# Side-chain chemistry at the interface of a nanobody and a Roadblock/LAMTOR2 domain

A site that mixes exposed hydrocarbon with charges of both signs asks a binder to cover the first without stranding the second. This was the problem posed by the target, a Roadblock/LAMTOR2 domain-containing protein from a Thermoprotei archaeon. All structures and effects reported here were computed, not measured.

Target sequence: MSSRYDQMKETLLKLIKDNPHIDFAEIVSTDGLPIISSIDSPEEESKIAAMAAAISGVAERFATELKKGKIDQVSLFADNGGVIIVSITPEAYLAVTFTAGAKLGLILHDINMTRRKLSEFMS

Starting nanobody sequence: QVQLVETGGGLVQAGGSLRLSCAASGRIFEILAMAWFRQAPGTEREFVALITGDGRTHYADSVKGRFVISRDNDKNMAYLQMNSLKSEDTAIYYCGAHILVLDPSGKKPELKFYWGQGTQVTVSS

Predicted starting complex, target first:
């Protein structure tokens, strides 16, 4: 019998399996705590959760100040890859990291499908 | 609908040990993560320890090697074993949890975060 925790972790693992450039996916709380992670690395889980919440918090304040409404997605693109953070519920984000060379349209499609599946488990 | 209750706090000599318990009750579908935080007077709550649904643990640097978090999923309990206590560990300790709660209508579970009311730990010299 598969727990909801196991079902959501399987969903994260499938995202990575289907997308070679995605190297990490995690469900994080808005308070910066890891909930479910695609890898078993406690230090990395905690770092990414804290950073994802901090970045999203600043982005939310920025969007509010500029009267753009609520944040749906934060995207970071750097020399060797990037990070995409999407809202699942008001309490949780999906944080995804990827390597350089990713086809952004493809990974965004799969990230959005993944957050919809996760939202069904949580709401 | 869900309540977290901490027990096990009290007064202890420096170098001693305490074990805190957190019991979750109510319309619980599944607890995804349980955590301990603490708050000293005049400060904000600080993270102490976290245990995920698959048993992975995370600790603040200030407690690594001295505190051990565990959980009993069948009883919806989390525990914090606190060893080698120092005066700086004096605080109110709060249990927190990410819980999928049952909707009264019997529909899909909803993720919520809950706090307990806290238990006082005082470490004397």
């Amino acid at each position: 019998m598969s727990s909801r925790y196991d079902q959501m972790k399987e969903t994260l693992l499938k995202l990575i399996k289907d997308n070679p450039h995605i190297d990490f996916a995690e469900i994080v709380s808005t308070d910066g705590l890891p909930i479910i992670s695609s890898i078993d690395s406690p230090e990395e889980e905690s770092k990414i959760a804290a950073m994802a919440a901090a970045i999203s918090g600043v982005a939310e304040r920025f969007a509010t100040e500029l009267k753009k409404g609520k944040i749906d997605q934060v995207s970071l693109f750097a020399d060797n890859g990037g990070v995409i953070i999407v809202s699942i519920t008001p309490e949780a984000y999906l944080a995804v990291t990827f390597t350089a060379g990713a086809k952004l349209g493809l990974i965004l499609h799969d990230i959005n499908m993944t957050r919809r599946k996760l939202s069904e488990f949580m709401s | 609908q869900v309540q977290l209750v901490e027990t096990g706090g009290g007064l202890v000599q420096a170098g001693g040990s305490l074990r805190l318990s957190c019991a979750a009750s109510g319309r619980i579908f599944e607890i995804l993560a349980m955590a301990w935080f603490r708050q000293a007077p005049g400060t904000e709550r600080e993270f102490v320890a976290l245990i995920t649904g698959d048993g992975r643990t995370h600790y603040a640097d200030s407690v690594k090697g001295r505190f051990v978090i565990s959980r009993d999923n069948d009883k919806n309990m989390a525990y914090l074993q606190m060893n080698s206590l120092k005066s700086e560990d004096t605080a109110i300790y709060y249990c927190g949890a990410h819980i999928l709660v049952l909707d009264p209508s019997g529909k899909k579970p909803e993720l919520k975060f809950y706090w307990g009311q806290g238990t006082q730990v005082t470490v004397s010299s």

Residues were numbered sequentially along each chain, without an antibody numbering scheme. Each candidate was built from, and compared with, the working design, meaning the best so far. Edited residues always belonged to the binder.

## CDR1 and CDR3 along the target's face and chain ends

Predicted binding after H98→R/D103→T was sharply reduced. In CDR3, H98 had rested against target S29 and I35, whereas D103 had no stable partner. No reliable pose emerged. A long, charged arginine might have suited that uncharged surface poorly, although the edits were not separated.

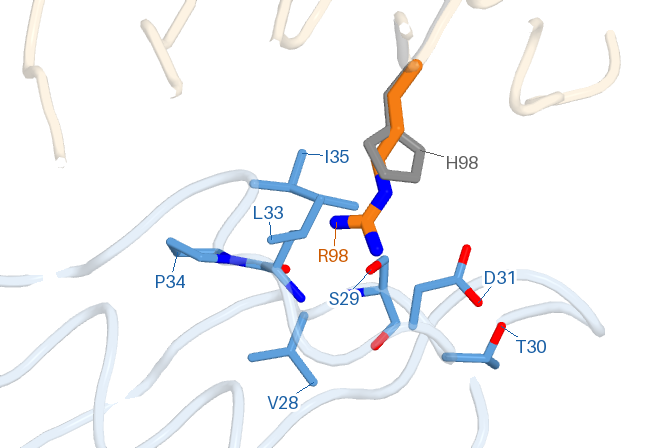
H98→R laid onto the earlier pose near target S29, L33 and I35, with the old side chain gray, the new one orange and target residues blue. The close-ups each come from a single predicted structure, whose polar contacts are dashed; a bond that most other predictions lack is treated as absent in the text.

Introducing E30→P/L100→Y greatly decreased the predicted affinity and left the binding mode uncertain. E30, in CDR1, had hydrogen-bonded to the backbone of target R4 and Y5, while L100, in CDR3, lay against R4 and M122. Proline lacks a hydrogen-bonding side chain and tyrosine is bulkier than leucine, so either could have been responsible.

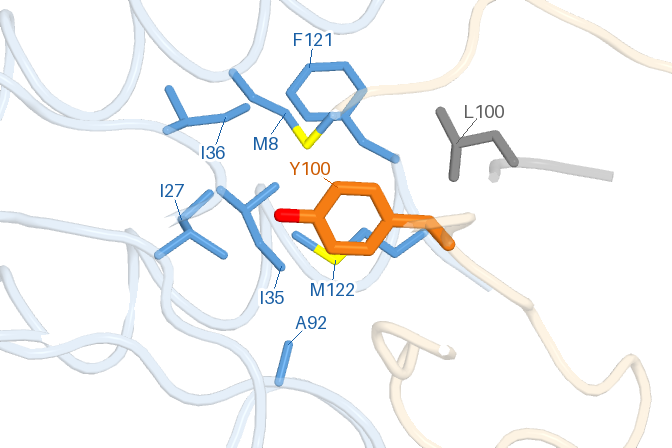
L100→Y laid onto the earlier pose near target I35, F121 and M122.

The K108→L candidate looked like a step backward in predicted binding, and could not be docked convincingly. This CDR3 lysine had touched the target's terminal S123. That polar chain end probably suited a flexible amine better than a hydrocarbon.

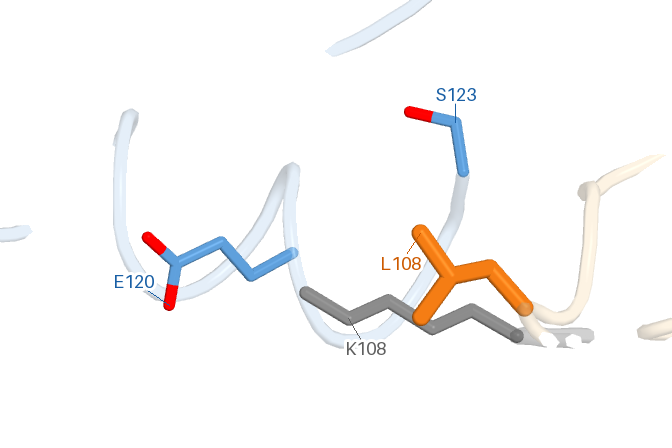
K108→L beside target E120 and S123.

After F29→N/F113→D, the computed affinity was much lower, with no dependable pose. F29, in CDR1, had lain against target R4, and F113, in CDR3, only grazed E91. Asparagine offered R4 less surface, and aspartate might have repelled E91.

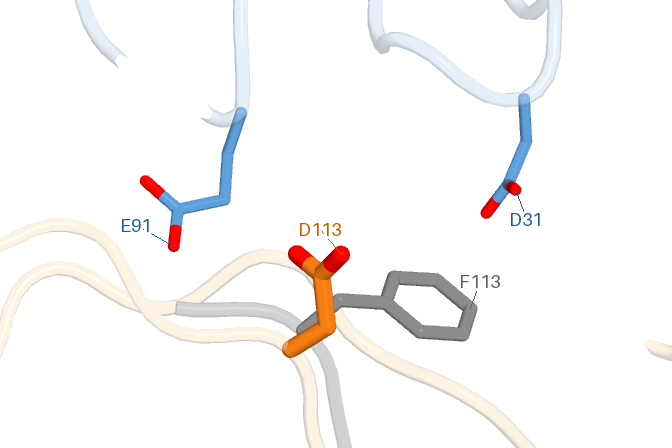
F113→D near target D31 and E91.

Evaluating H98→T suggested far poorer binding, and the model settled on no clear arrangement. Because this edit stood alone, it implicated position 98 directly: threonine was probably too short to replace the ring against target S29 and I35.

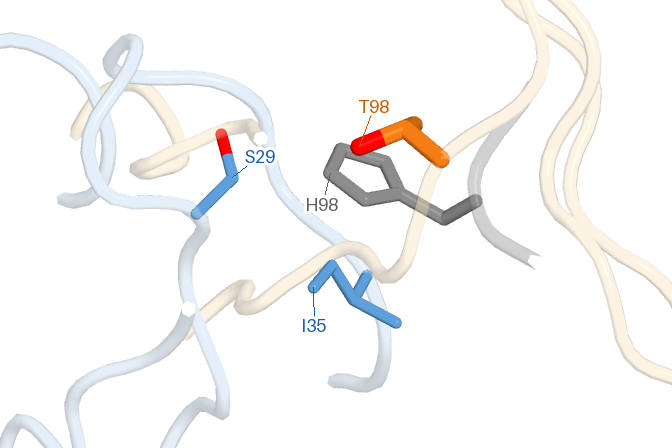
H98→T laid onto the earlier pose beside target S29 and I35.

Modelled binding after E30→Y/T57→F fell steeply, leaving no trustworthy pose. T57, in CDR2, had only brushed target P42. Tyrosine removed the E30 carboxylate that accepted hydrogen bonds at the start of a target helix, a plausible but unisolated cause.

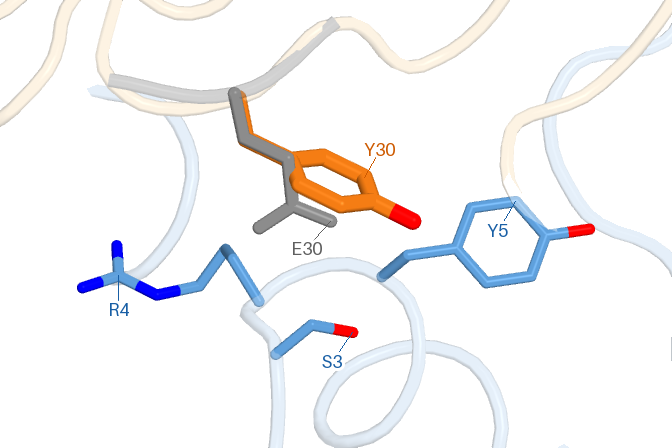
E30→Y laid onto the earlier pose near target S3, R4 and Y5.

## The I35 patch and the neighboring helix

Introducing A33→V increased the predicted affinity. In CDR1, alanine had made no lasting contact, whereas valine reached target I35. Its additional methyl groups apparently filled space beside a hydrophobic side chain, and this candidate became the working design.

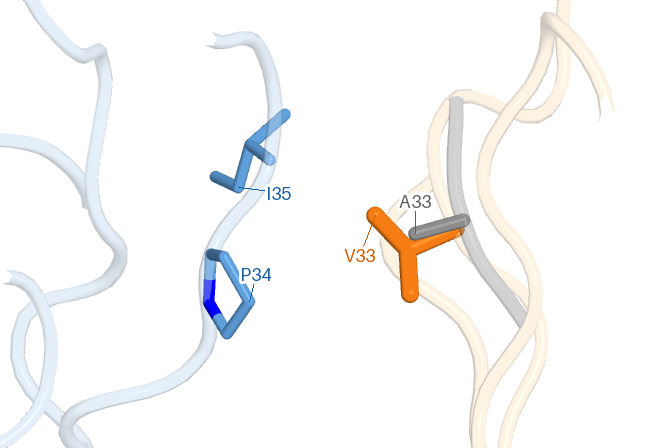
A33→V beside target P34 and I35.

The L100→N candidate looked like a large step backward in the prediction and lacked a credible pose. Leucine had covered parts of target R4 and M122. Asparagine is similar in size but polar, which suggested that this position needed a nonpolar surface.

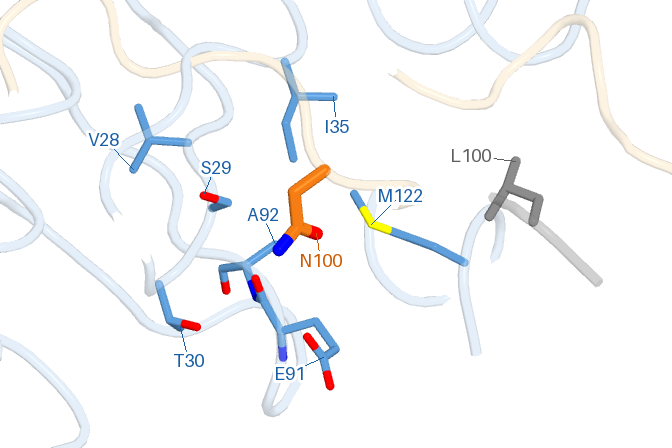
L100→N laid onto the earlier pose near target I35, A92 and M122.

After D54→N/H98→F, the expected affinity was far lower and the pose unresolved. D54, in CDR2, had hydrogen-bonded to target Y5 and formed a salt bridge with K9, despite lying near the like-charged D40. Neutral asparagine could not preserve that bridge, but the simultaneous replacement of H98 obscured the cause.

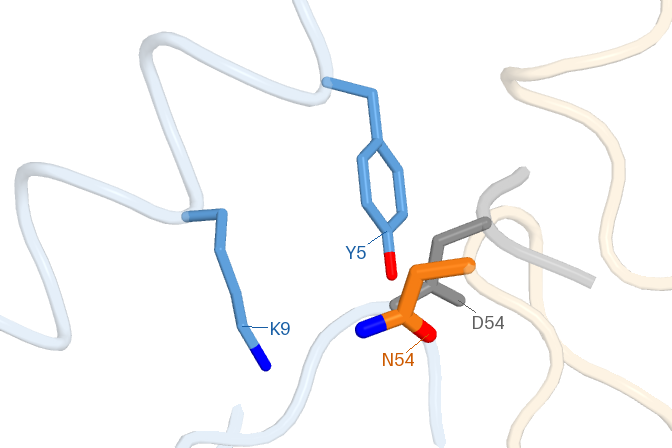
D54→N beside target Y5 and K9.

Evaluating F29→M/D54→E pointed to much poorer binding, without a well-defined complex. Methionine removed the ring beside target R4, while glutamate retained the charge on a longer side chain. The geometry at Y5 and K9 might have required aspartate's shorter reach, although either edit could have contributed.

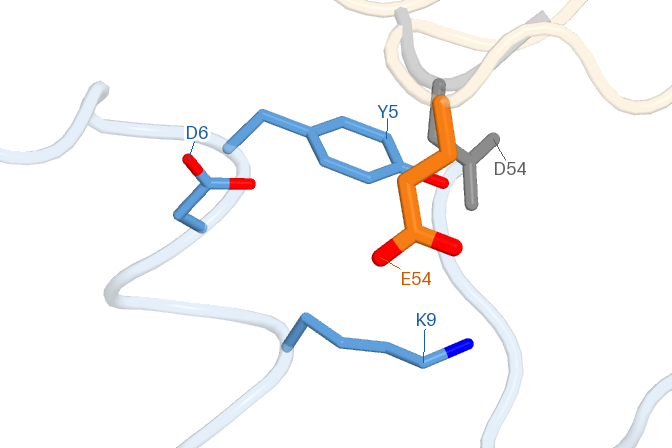
D54→E near target Y5, D6 and K9.

Predicted binding after H98→F alone was greatly reduced. Phenylalanine nevertheless kept the contacts with target S29 and I35 and also reached L33, so the contacts did not explain the loss. The working design still carried only A33→V.

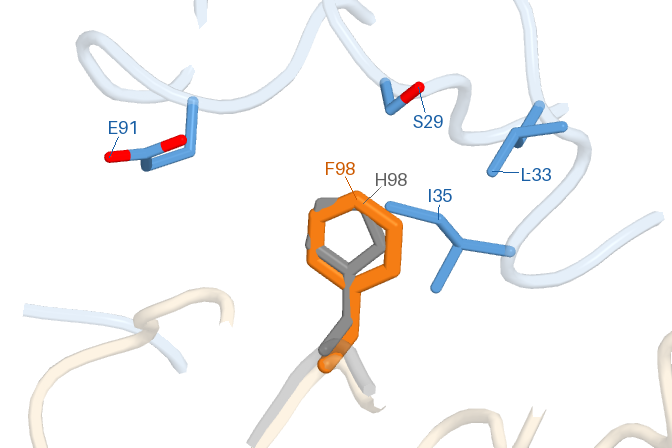
H98→F among target S29, L33, I35 and E91.

## The rim around R4, Y5 and the C-terminus

Introducing G53→D/P109→E markedly decreased the computed affinity, and no secure pose remained. G53, in CDR2, had skimmed target Y5, and P109, in CDR3, had made a main-chain hydrogen bond with S123. Losing proline's rigidity might have loosened that pairing, or the added negative charges might have been unwelcome.

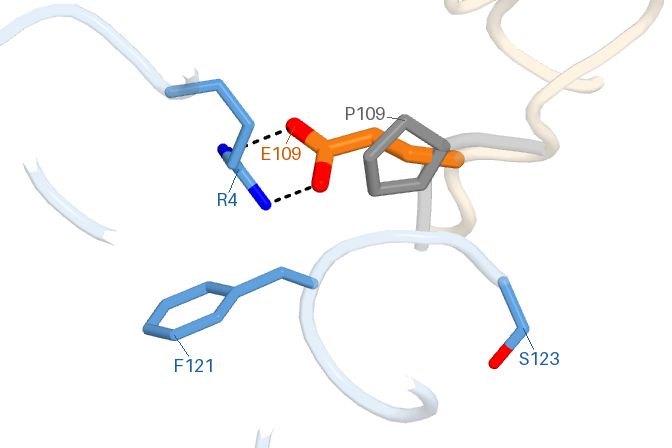
P109→E near target R4, F121 and S123.

The G53→R/E110→K candidate looked like an improvement in predicted binding. R53 lay against target Y5, which glycine had hardly reached. K110, in CDR3, remained peripheral, brushing S123 as well as M122. Arginine's contact with the aromatic ring or the more positive overall charge could have helped, and both edits entered the working design.

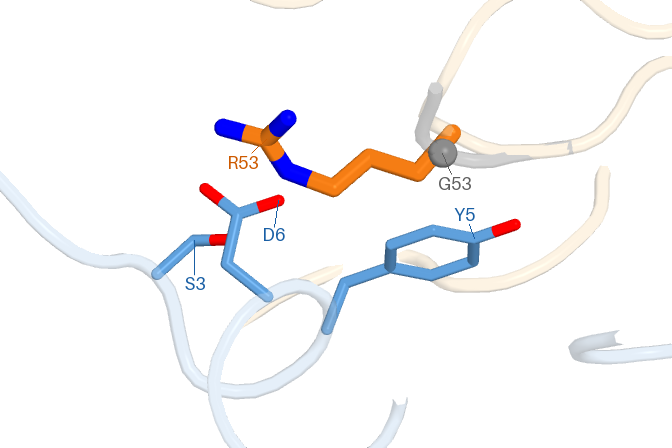
G53→R near target S3, Y5 and D6.

After F29→E/L102→P, the modelled affinity was higher. E29 preserved the packing against target R4 and added a salt bridge, while CDR3 position 102 still had no stable partner. Elsewhere, binder E30 gained contact with Y5, and K108 reached M122 and hydrogen-bonded to the S119 backbone, although L111 lost its main-chain bond to M122. Charge pairing and a proline-stiffened loop were both plausible explanations, and both edits were carried forward.

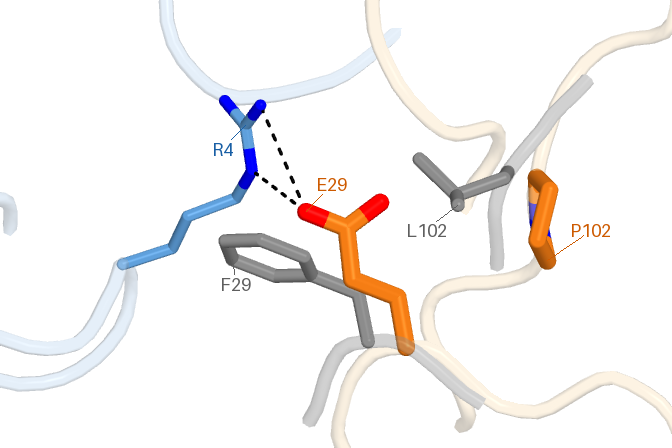
The F29→E/L102→P candidate beside target R4.

## The acidic patch and the central strands

Evaluating R56→E/L100→I suggested far poorer binding. R56, in CDR2, had formed salt bridges with target D40 and E45, despite the nearby K9. E56 touched P42 but faced those acids with a like charge, a likely penalty. I100 kept M122 and lost R4. Binder K108 also lost its contacts with S119 and M122, and the L111 main-chain bond shifted from S123 to M122.

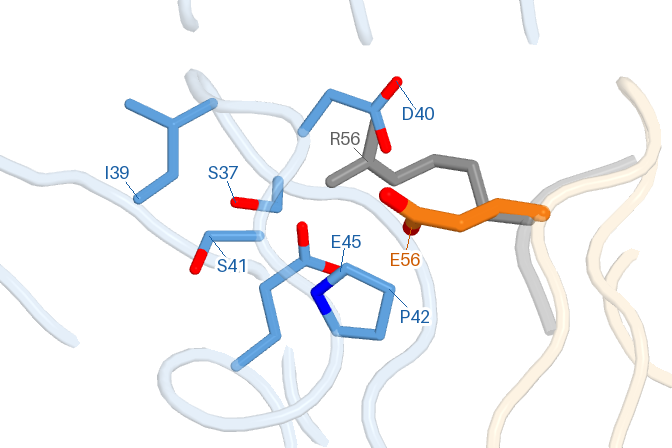
R56→E near target D40, P42 and E45.

Predicted binding after T52→S/H98→F was improved, and both edits were retained. In CDR2, S52 touched target Y5 as threonine had. F98 gave up the hydrogen bond that histidine now made to S29, but lay against S29, L33 and I35. It had made those same contacts when it fared badly alone. Its value therefore seemed to depend on context, whether the smaller residue at 52 or the edits adopted in between.

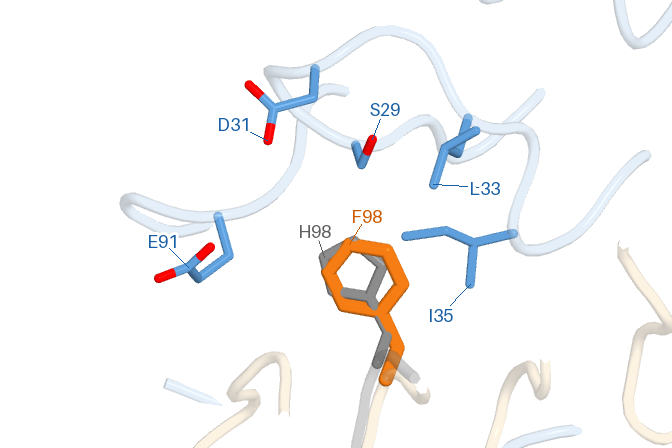
H98→F among target S29, D31, L33 and I35.

## What the target asked of a binder

The best design overall carried F29→E/A33→V/T52→S/G53→R/H98→F/L102→P/E110→K. It had a confidently modelled interface and was predicted to bind far better than the starting nanobody.

Final nanobody sequence: QVQLVETGGGLVQAGGSLRLSCAASGRIEEILVMAWFRQAPGTEREFVALISRDGRTHYADSVKGRFVISRDNDKNMAYLQMNSLKSEDTAIYYCGAFILVPDPSGKKPKLKFYWGQGTQVTVSS

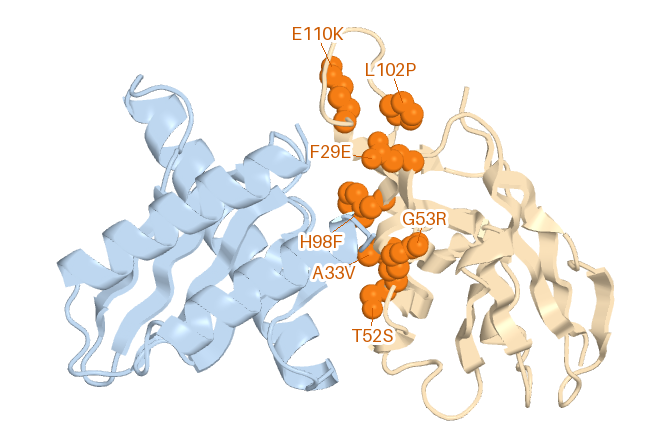
The whole final complex, with the target pale blue, the binder pale orange and side chains that differ from the start as orange spheres.

The predictions favored a nonpolar center, with binder L32, V33, F47 and L50 covering target L33, P34 and I35, and L100 and L111 against M122. Position 98 appeared to need a ring, with phenylalanine preferred to histidine only alongside other edits.

Around this center, they favored matched polar groups. Acids at binder positions 29, 30 and 54 met target R4, the adjacent helix backbone and K9, while S52 and R53 flanked Y5. R56 paired with target D40 and E45, and H58, never varied, hydrogen-bonded to E45 and S46. Binder K108 and the main chain of P109 and L111 held the target's C-terminal end.

The clearest things to avoid were threonine at 98, asparagine at 100 and leucine at 108, each unfavorable alone. With less certainty, since the evidence came from paired edits, the predictions also argued against replacing E30, D54 or P109, or placing an acid at 56.